A binder for this site on AcpXL, an acyl carrier protein from Xanthomonadaceae, faces a mixed chemical problem. The site centres on a helix where exposed hydrophobic side chains lie among acidic ones, with loops nearby, so any partner meets both oily and charged surface within a small area.

Target sequence: MTPSIESQIHSIVAKHGEIDPARLTPDAKLQDLGVDSLEAIEILFDIEEHFDITFPQRDPNLDDGSLGKLVQAVEDALAAKAAAGAAQPAH

The starting design, a helical minibinder of 73 residues: SMPEDEERRLAMRYMERARRAVARRREDGVEAAAEEIRRLFRELFEEIAPRVDDPEEARRQLDRMFGRIMRML

The predicted pose of the binder on its target:
């Protein structure tokens, strides 16, 4: 069974900060979890690599810093990737 | 020390500029893009290092990010 997008993001975030999984709630913000600014950006890179996506340059979901908004940003990027793949079929 | 929000916005601006350099590599050349990315990471480290508790950790974090960006070239 494939883990949910949310669960996979939580695993990435928890690994960087060694954060108690119980603290990974949708309202939790990376700065409140002890993730500094450089580490937060590194987490975004890890997420992009893990899901094979690219976040928009100015994604408003990423400005908030909450895990719920981060999950939304990933879902949006995956949807955009799927739509782009469908628009450019081979041949 | 630098306010967290200001530090995050600064680092994000530098990452955005680095990604732009990757995107322009066909126009500017891969070598020129690599030089620009190297300059951006050096400048970011110089701005951050005096204002953080652990500059060596910041260096390691930026080196990992640099390597990831360079692999996009």
């Amino acid at each position: 069974m494939t883990p949910s997008i949310e669960s996979q993001i939580h695993s990435i975030v928890a690994k960087h900060g060694e954060i108690d999984p119980a603290r990974l709630t949708p309202d939790a913000k990376l700065q409140d979890l002890g993730v500094d600014s450089l580490e937060a950006i590194e987490i975004l890179f890890d997420i992009e690599e893990h899901f094979d996506i690219t976040f928009p340059q100015r994604d408003p979901n990423l400005d908030d810093g909450s895990l719920g908004k981060l999950v939304q940003a990933v879902e949006d990027a995956l949807a955009a990737k799927a739509a782009a793949g469908a628009a450019q079929p081979a041949h | 020390s630098m306010p967290e929000d200001e530090e995050r916005r600064l680092a994000m601006r530098y990452m955005e500029r680095a990604r732009r350099a990757v995107a322009r590599r066909r126009e500017d050349g891969v070598e020129a893009a690599a030089e620009e990315i190297r300059r951006l990471f050096r400048e970011l480290f110089e701005e951050i290092a005096p204002r953080v508790d652990d500059p060596e950790e910041a260096r390691r974090q930026l080196d990992r990010m640099f390597g990831r960006i360079m692999r996009m070239l």

All structures and outcomes here are computed rather than measured, and each change in binding expresses how a structure predictor rates that variant's interface.

The first trial makes Glu4→Phe in the binder's first helix, and the modelled interface improves greatly. Glutamate offered only a backbone hydrogen bond to target Ser37. Phenylalanine keeps that bond and lies against target Gln31, Asp36 and Ser37, probably helping by covering surface and removing a negative charge near an aspartate. This variant becomes the working design.

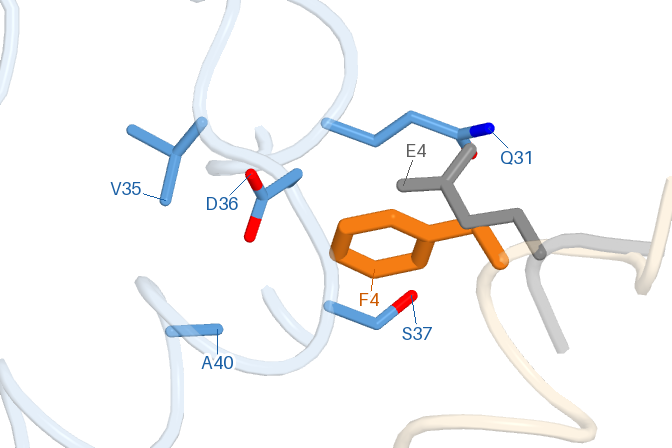
Glu4→Phe, with the old side chain in gray, the new one in orange, and target residues including Gln31, Asp36 and Ser37 in blue. The close-ups each come from a single predicted structure, whose polar contacts are dashed; a bond that most other predictions lack is treated as absent in the text.

With Ile69→Val in the third helix, the design is expected to be a weaker binder. Isoleucine touches target Phe45, whereas valine, one carbon smaller, apparently cannot hold that contact. Isoleucine stays.

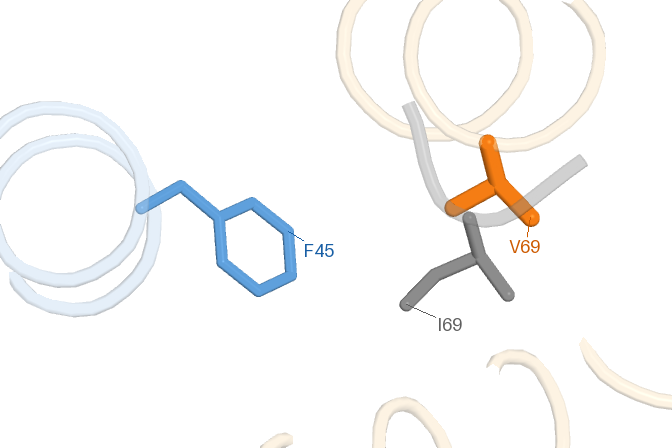
Ile69→Val beside target Phe45.

Next comes Met12→Arg in the first helix, and the modelled interface deteriorates sharply. Methionine rests against target Ile41 and Leu44. Arginine keeps Ile41 but leaves Leu44, reaching target Leu62, the backbone of Pro56 and Gln57, and a salt bridge with Asp63. The backbone hydrogen bond from binder Phe4 also goes. The new polar links seem poor compensation for bringing a charge onto a hydrophobic patch, and methionine is retained.

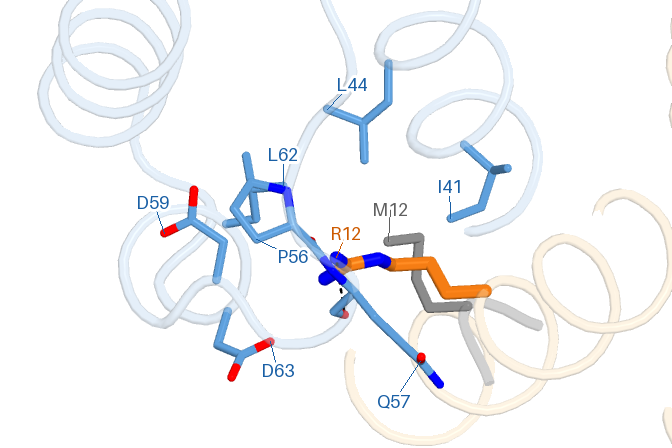
Met12→Arg among target Ile41, Leu44, Pro56, Gln57, Leu62 and Asp63.

Arg68→Glu, in the third helix, is expected to give a far weaker binder. Arginine lies over target Phe45 and forms salt bridges with Asp46 and Glu49. The variant cannot be placed reliably on the target, so its contacts are unknown, but repulsion from those acids is a likely cause. The working design is unchanged.

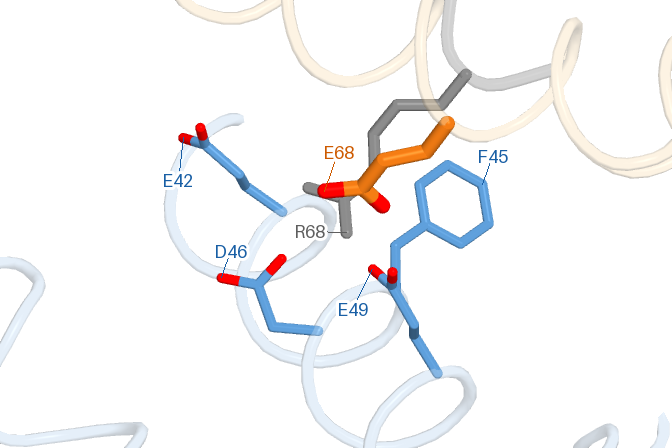
Arg68→Glu with target Glu42, Phe45, Asp46 and Glu49.

After Phe4→Thr, the modelled interface deteriorates severely, and the prediction settles on no trustworthy arrangement. Small, polar threonine presumably cannot replace the ring's coverage of target Gln31, Asp36 and Ser37. Since threonine is also uncharged, phenylalanine, which stays, seems to offer more than neutrality.

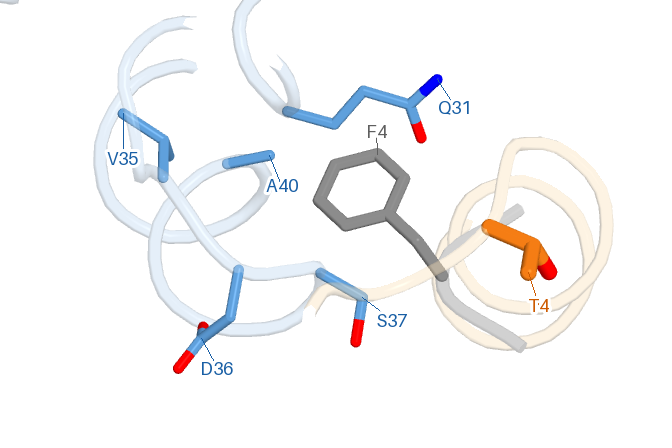
Phe4→Thr near target Gln31, Asp36 and Ser37.

The next trial pairs Arg19→Lys in the first helix with Met65→Leu in the third, and the result is expected to be a stronger binder. Lysine preserves arginine's contact with target Phe45 and its salt bridge to Glu48. Leucine meets target Ile41, Glu42 and Phe45 as methionine did, but gives up Leu38, while binder Arg68 settles against target Asp46. The less flexible leucine may be easier to fix in place, though neither substitution can be credited alone. Both enter the working design.

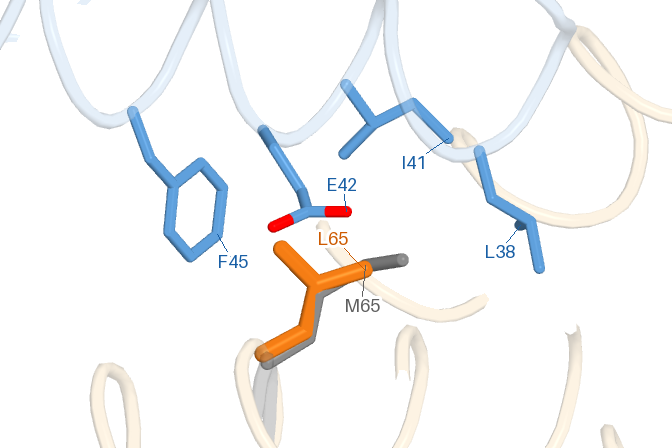
Met65→Leu against target Leu38, Ile41, Glu42 and Phe45.

Glu16→His, in the first helix, leaves the modelled interface about the same. Both side chains lean on target Gln57, and a hydrogen bond to the backbone of target Arg58 is exchanged for one to Gln57. The trade looks even, and glutamate remains.

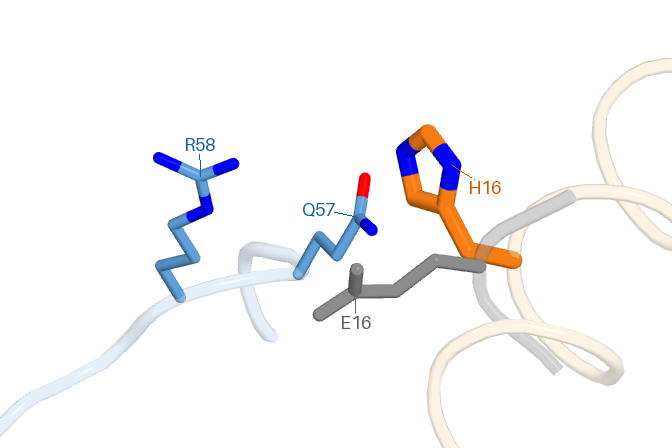
Glu16→His beside target Gln57 and Arg58.

Shortening a first-helix side chain with Glu7→Asp makes little difference to predicted binding. Glutamate sits against target Ser37, which aspartate only grazes. Elsewhere, gains and losses may cancel: binder Met12 and Met72 pick up hydrophobic contacts, while binder Arg8 loses its salt bridge to target Asp63. The substitution is not adopted.

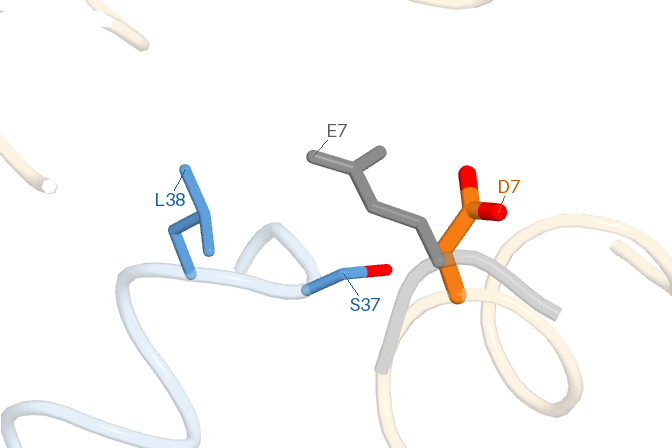
Glu7→Asp near target Ser37 and Leu38.

When Glu7→Phe and Arg9→Ala are made together in the first helix, the modelled interface deteriorates markedly. Phenylalanine reaches target Leu38 as well as Ser37, but alanine has no lasting contact, and the salt bridges from binder Arg9 and Arg8 to target Asp63 both disappear. Those losses may outweigh the added contact, although the two effects cannot be separated. Neither substitution is kept.

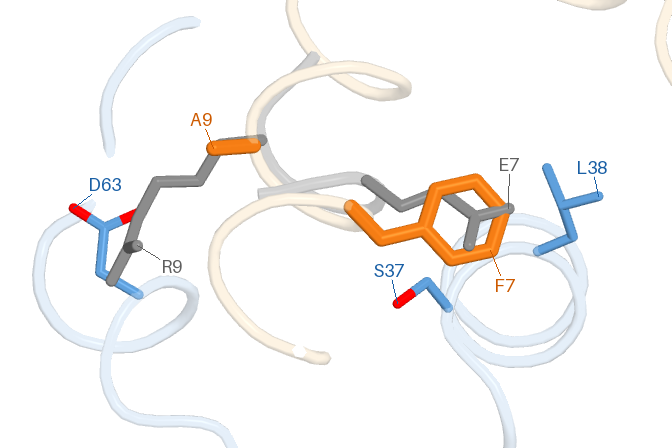
Glu7→Phe and Arg9→Ala with target Ser37, Leu38 and Asp63.

A design carrying Leu62→Tyr in its third helix is expected to be a much weaker binder. Either side chain touches target Leu38. At target Ser37, binder Glu7 gains a hydrogen bond and Phe4 loses its backbone one. The bulkier ring may shift the binder, but the contacts do not clearly explain so large an effect. Leucine stays.

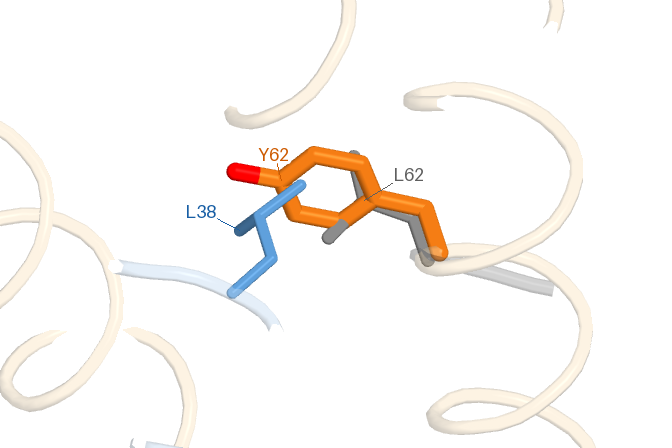
Binder Leu62→Tyr beside target Leu38.

Combining Glu7→Arg with third-helix Arg64→Lys makes the modelled interface deteriorate greatly. The new arginine hydrogen-bonds to target Ser37. Lysine still touches target Glu42, but that salt bridge passes to binder Arg68. Binder Phe4 also loses its backbone hydrogen bond, and Arg8 its bridge to target Asp63. Either substitution could be responsible, and both are dropped.

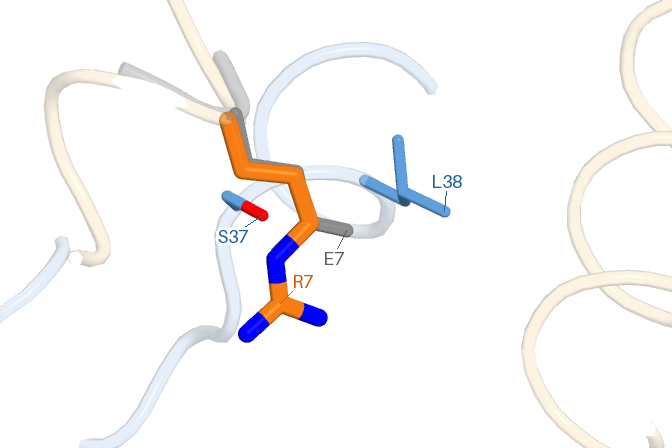
Glu7→Arg near target Ser37 and Leu38.

Met12→Ile together with Glu16→Ala yields what is expected to be a weaker binder. Isoleucine holds target Ile41 and Leu44 and adds target Leu62; alanine touches target Gln57 but lacks the hydrogen bond to Arg58. Despite other new contacts, binder Arg8 and Arg9 lose their salt bridges to target Asp63, and binder Phe4 its backbone bond. The lost polar links may explain the result, and the pair is set aside.

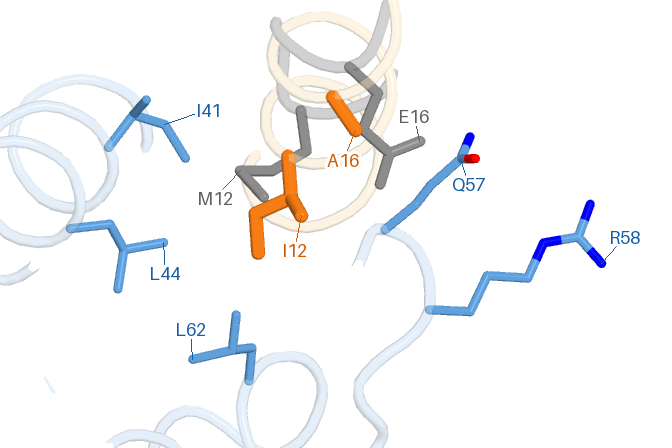
Met12→Ile and Glu16→Ala with target Ile41, Leu44, Gln57, Arg58 and Leu62.

With Gln61→Tyr in the third helix, the modelled interface deteriorates steeply. Glutamine touches target Leu38 and hydrogen-bonds to Asp36. Tyrosine meets target Leu38 and Glu39 but forfeits that bond, and binder Phe4's backbone bond is lost too. The slimmer amide appears to fit better and is retained.

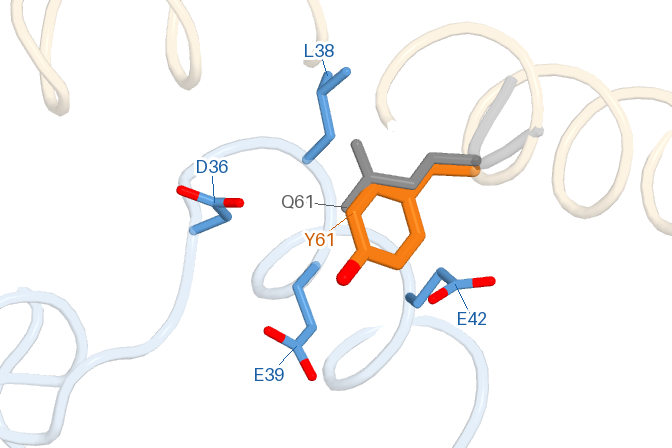
Gln61→Tyr among target Asp36, Leu38, Glu39 and Glu42.

Leu65→Asn is predicted to make a far weaker binder. Of leucine's target partners, Ile41, Glu42 and Phe45, asparagine keeps only Phe45, and binder Met12 slips off target Leu44. An amide is costly to strip of water and probably suits this oily surface poorly, so leucine remains.

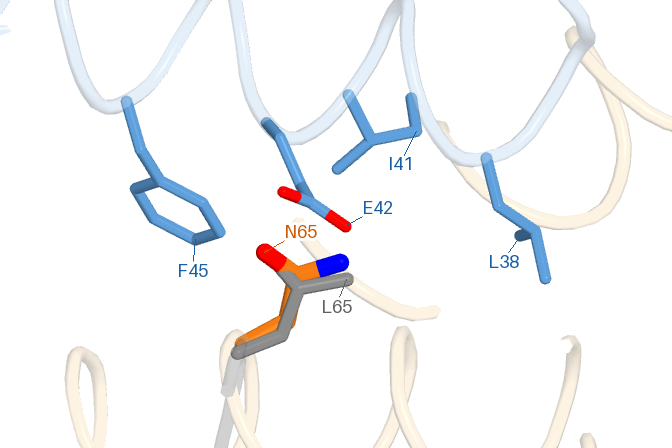
Leu65→Asn facing target Leu38, Ile41, Glu42 and Phe45.

In the first helix, Arg8→Asn causes a large deterioration of the modelled interface. Arginine touches target Ser37 and holds Asp63 through a salt bridge and a hydrogen bond to its backbone. Asparagine bonds only to the Ser37 backbone, while binder Arg9 loses its salt bridge and Phe4 its backbone bond. The short amide seems to offer little in return and is not kept.

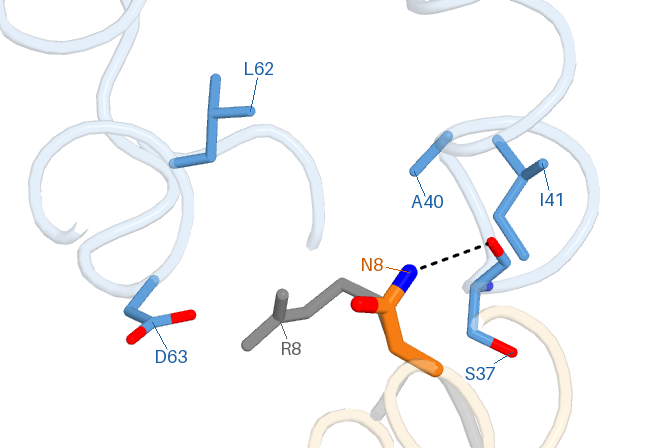
Arg8→Asn with target Ser37, Ala40, Ile41 and Asp63.

Reversing a charge with Glu16→Arg is expected to produce a much weaker binder. Contact with target Gln57 persists, but the hydrogen bond moves from the backbone of target Arg58 to that of Phe55, and binder Arg68 fits less closely against target Asp46. These modest shifts leave the outcome largely unexplained; since histidine is tolerated, arginine's length or charge may be the trouble. Glutamate stays.

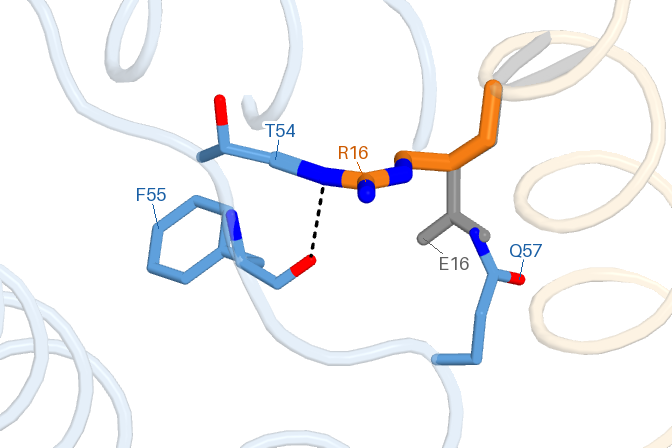
Glu16→Arg near target Thr54, Phe55 and Gln57, with the old binder laid onto the new pose.

With Arg8→Phe, the modelled interface improves. The position gives up its links to target Ser37 and Asp63, and the ring instead nestles against target Ala40, Ile41 and Leu44. Set beside asparagine, this suggests that arginine's polar links can be spared when hydrophobic burial replaces them. Phenylalanine joins the working design.

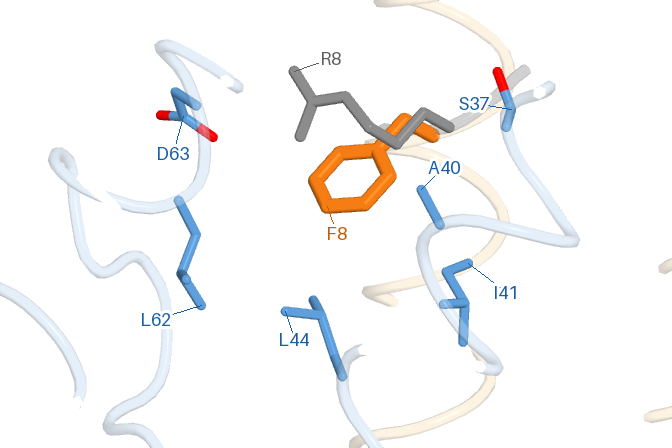
Arg8→Phe among target Ser37, Ala40, Ile41, Leu44 and Asp63.

Under Arg68→Ile, the modelled interface is essentially unchanged. Isoleucine keeps the contact with target Phe45 without the salt bridges to Asp46 and Glu49. Those bridges thus look dispensable, and glutamate's earlier result more likely reflects repulsion or poor coverage of the ring. The working design keeps arginine.

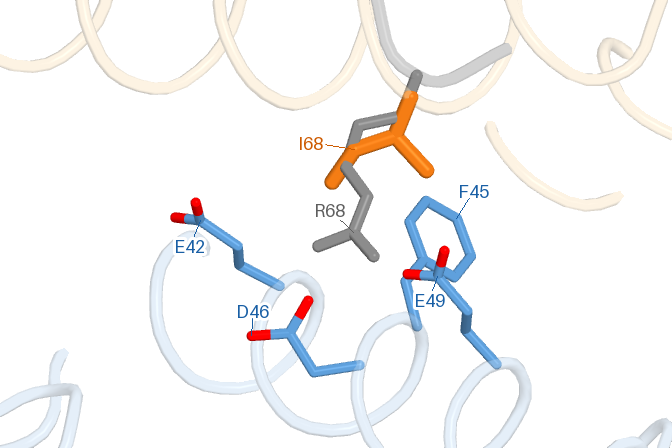
Arg68→Ile with target Glu42, Phe45, Asp46 and Glu49.

The best design overall carries Glu4→Phe, Arg8→Phe, Arg19→Lys and Met65→Leu. Its interface is predicted with confidence, and it is expected to be a far stronger binder than the starting design.

Its sequence: SMPFDEEFRLAMRYMERAKRAVARRREDGVEAAAEEIRRLFRELFEEIAPRVDDPEEARRQLDRLFGRIMRML

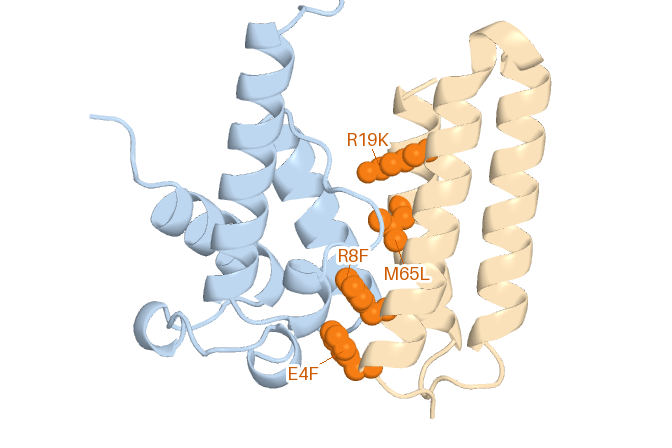
The whole final complex, with the target in pale blue, the binder in pale orange and side chains that differ from the start as orange spheres.

Against this target, the predictions favor hydrophobic coverage from the binder's first and third helices. Aromatic rings suit binder position 4, over target Gln31, Asp36 and Ser37, and position 8, over target Ala40, Ile41 and Leu44. Binder Met12, Met15, Leu62, Leu65 and Ile69 extend that nonpolar face across target Leu38, Ile41, Leu44 and Phe45, while position 68 can cover Phe45 with either arginine or isoleucine.

Around this face, the favored design keeps polar partners: binder Gln61 for target Asp36, binder Glu16 (or histidine) for target Gln57, and binder Lys19 and Arg64 for target Glu48 and Glu42. The predictions disfavor an acid at binder position 68, arginine at 12 or 16, small polar residues at 4, 8 or 65, a shorter side chain at 69, and tyrosine at 61 or 62.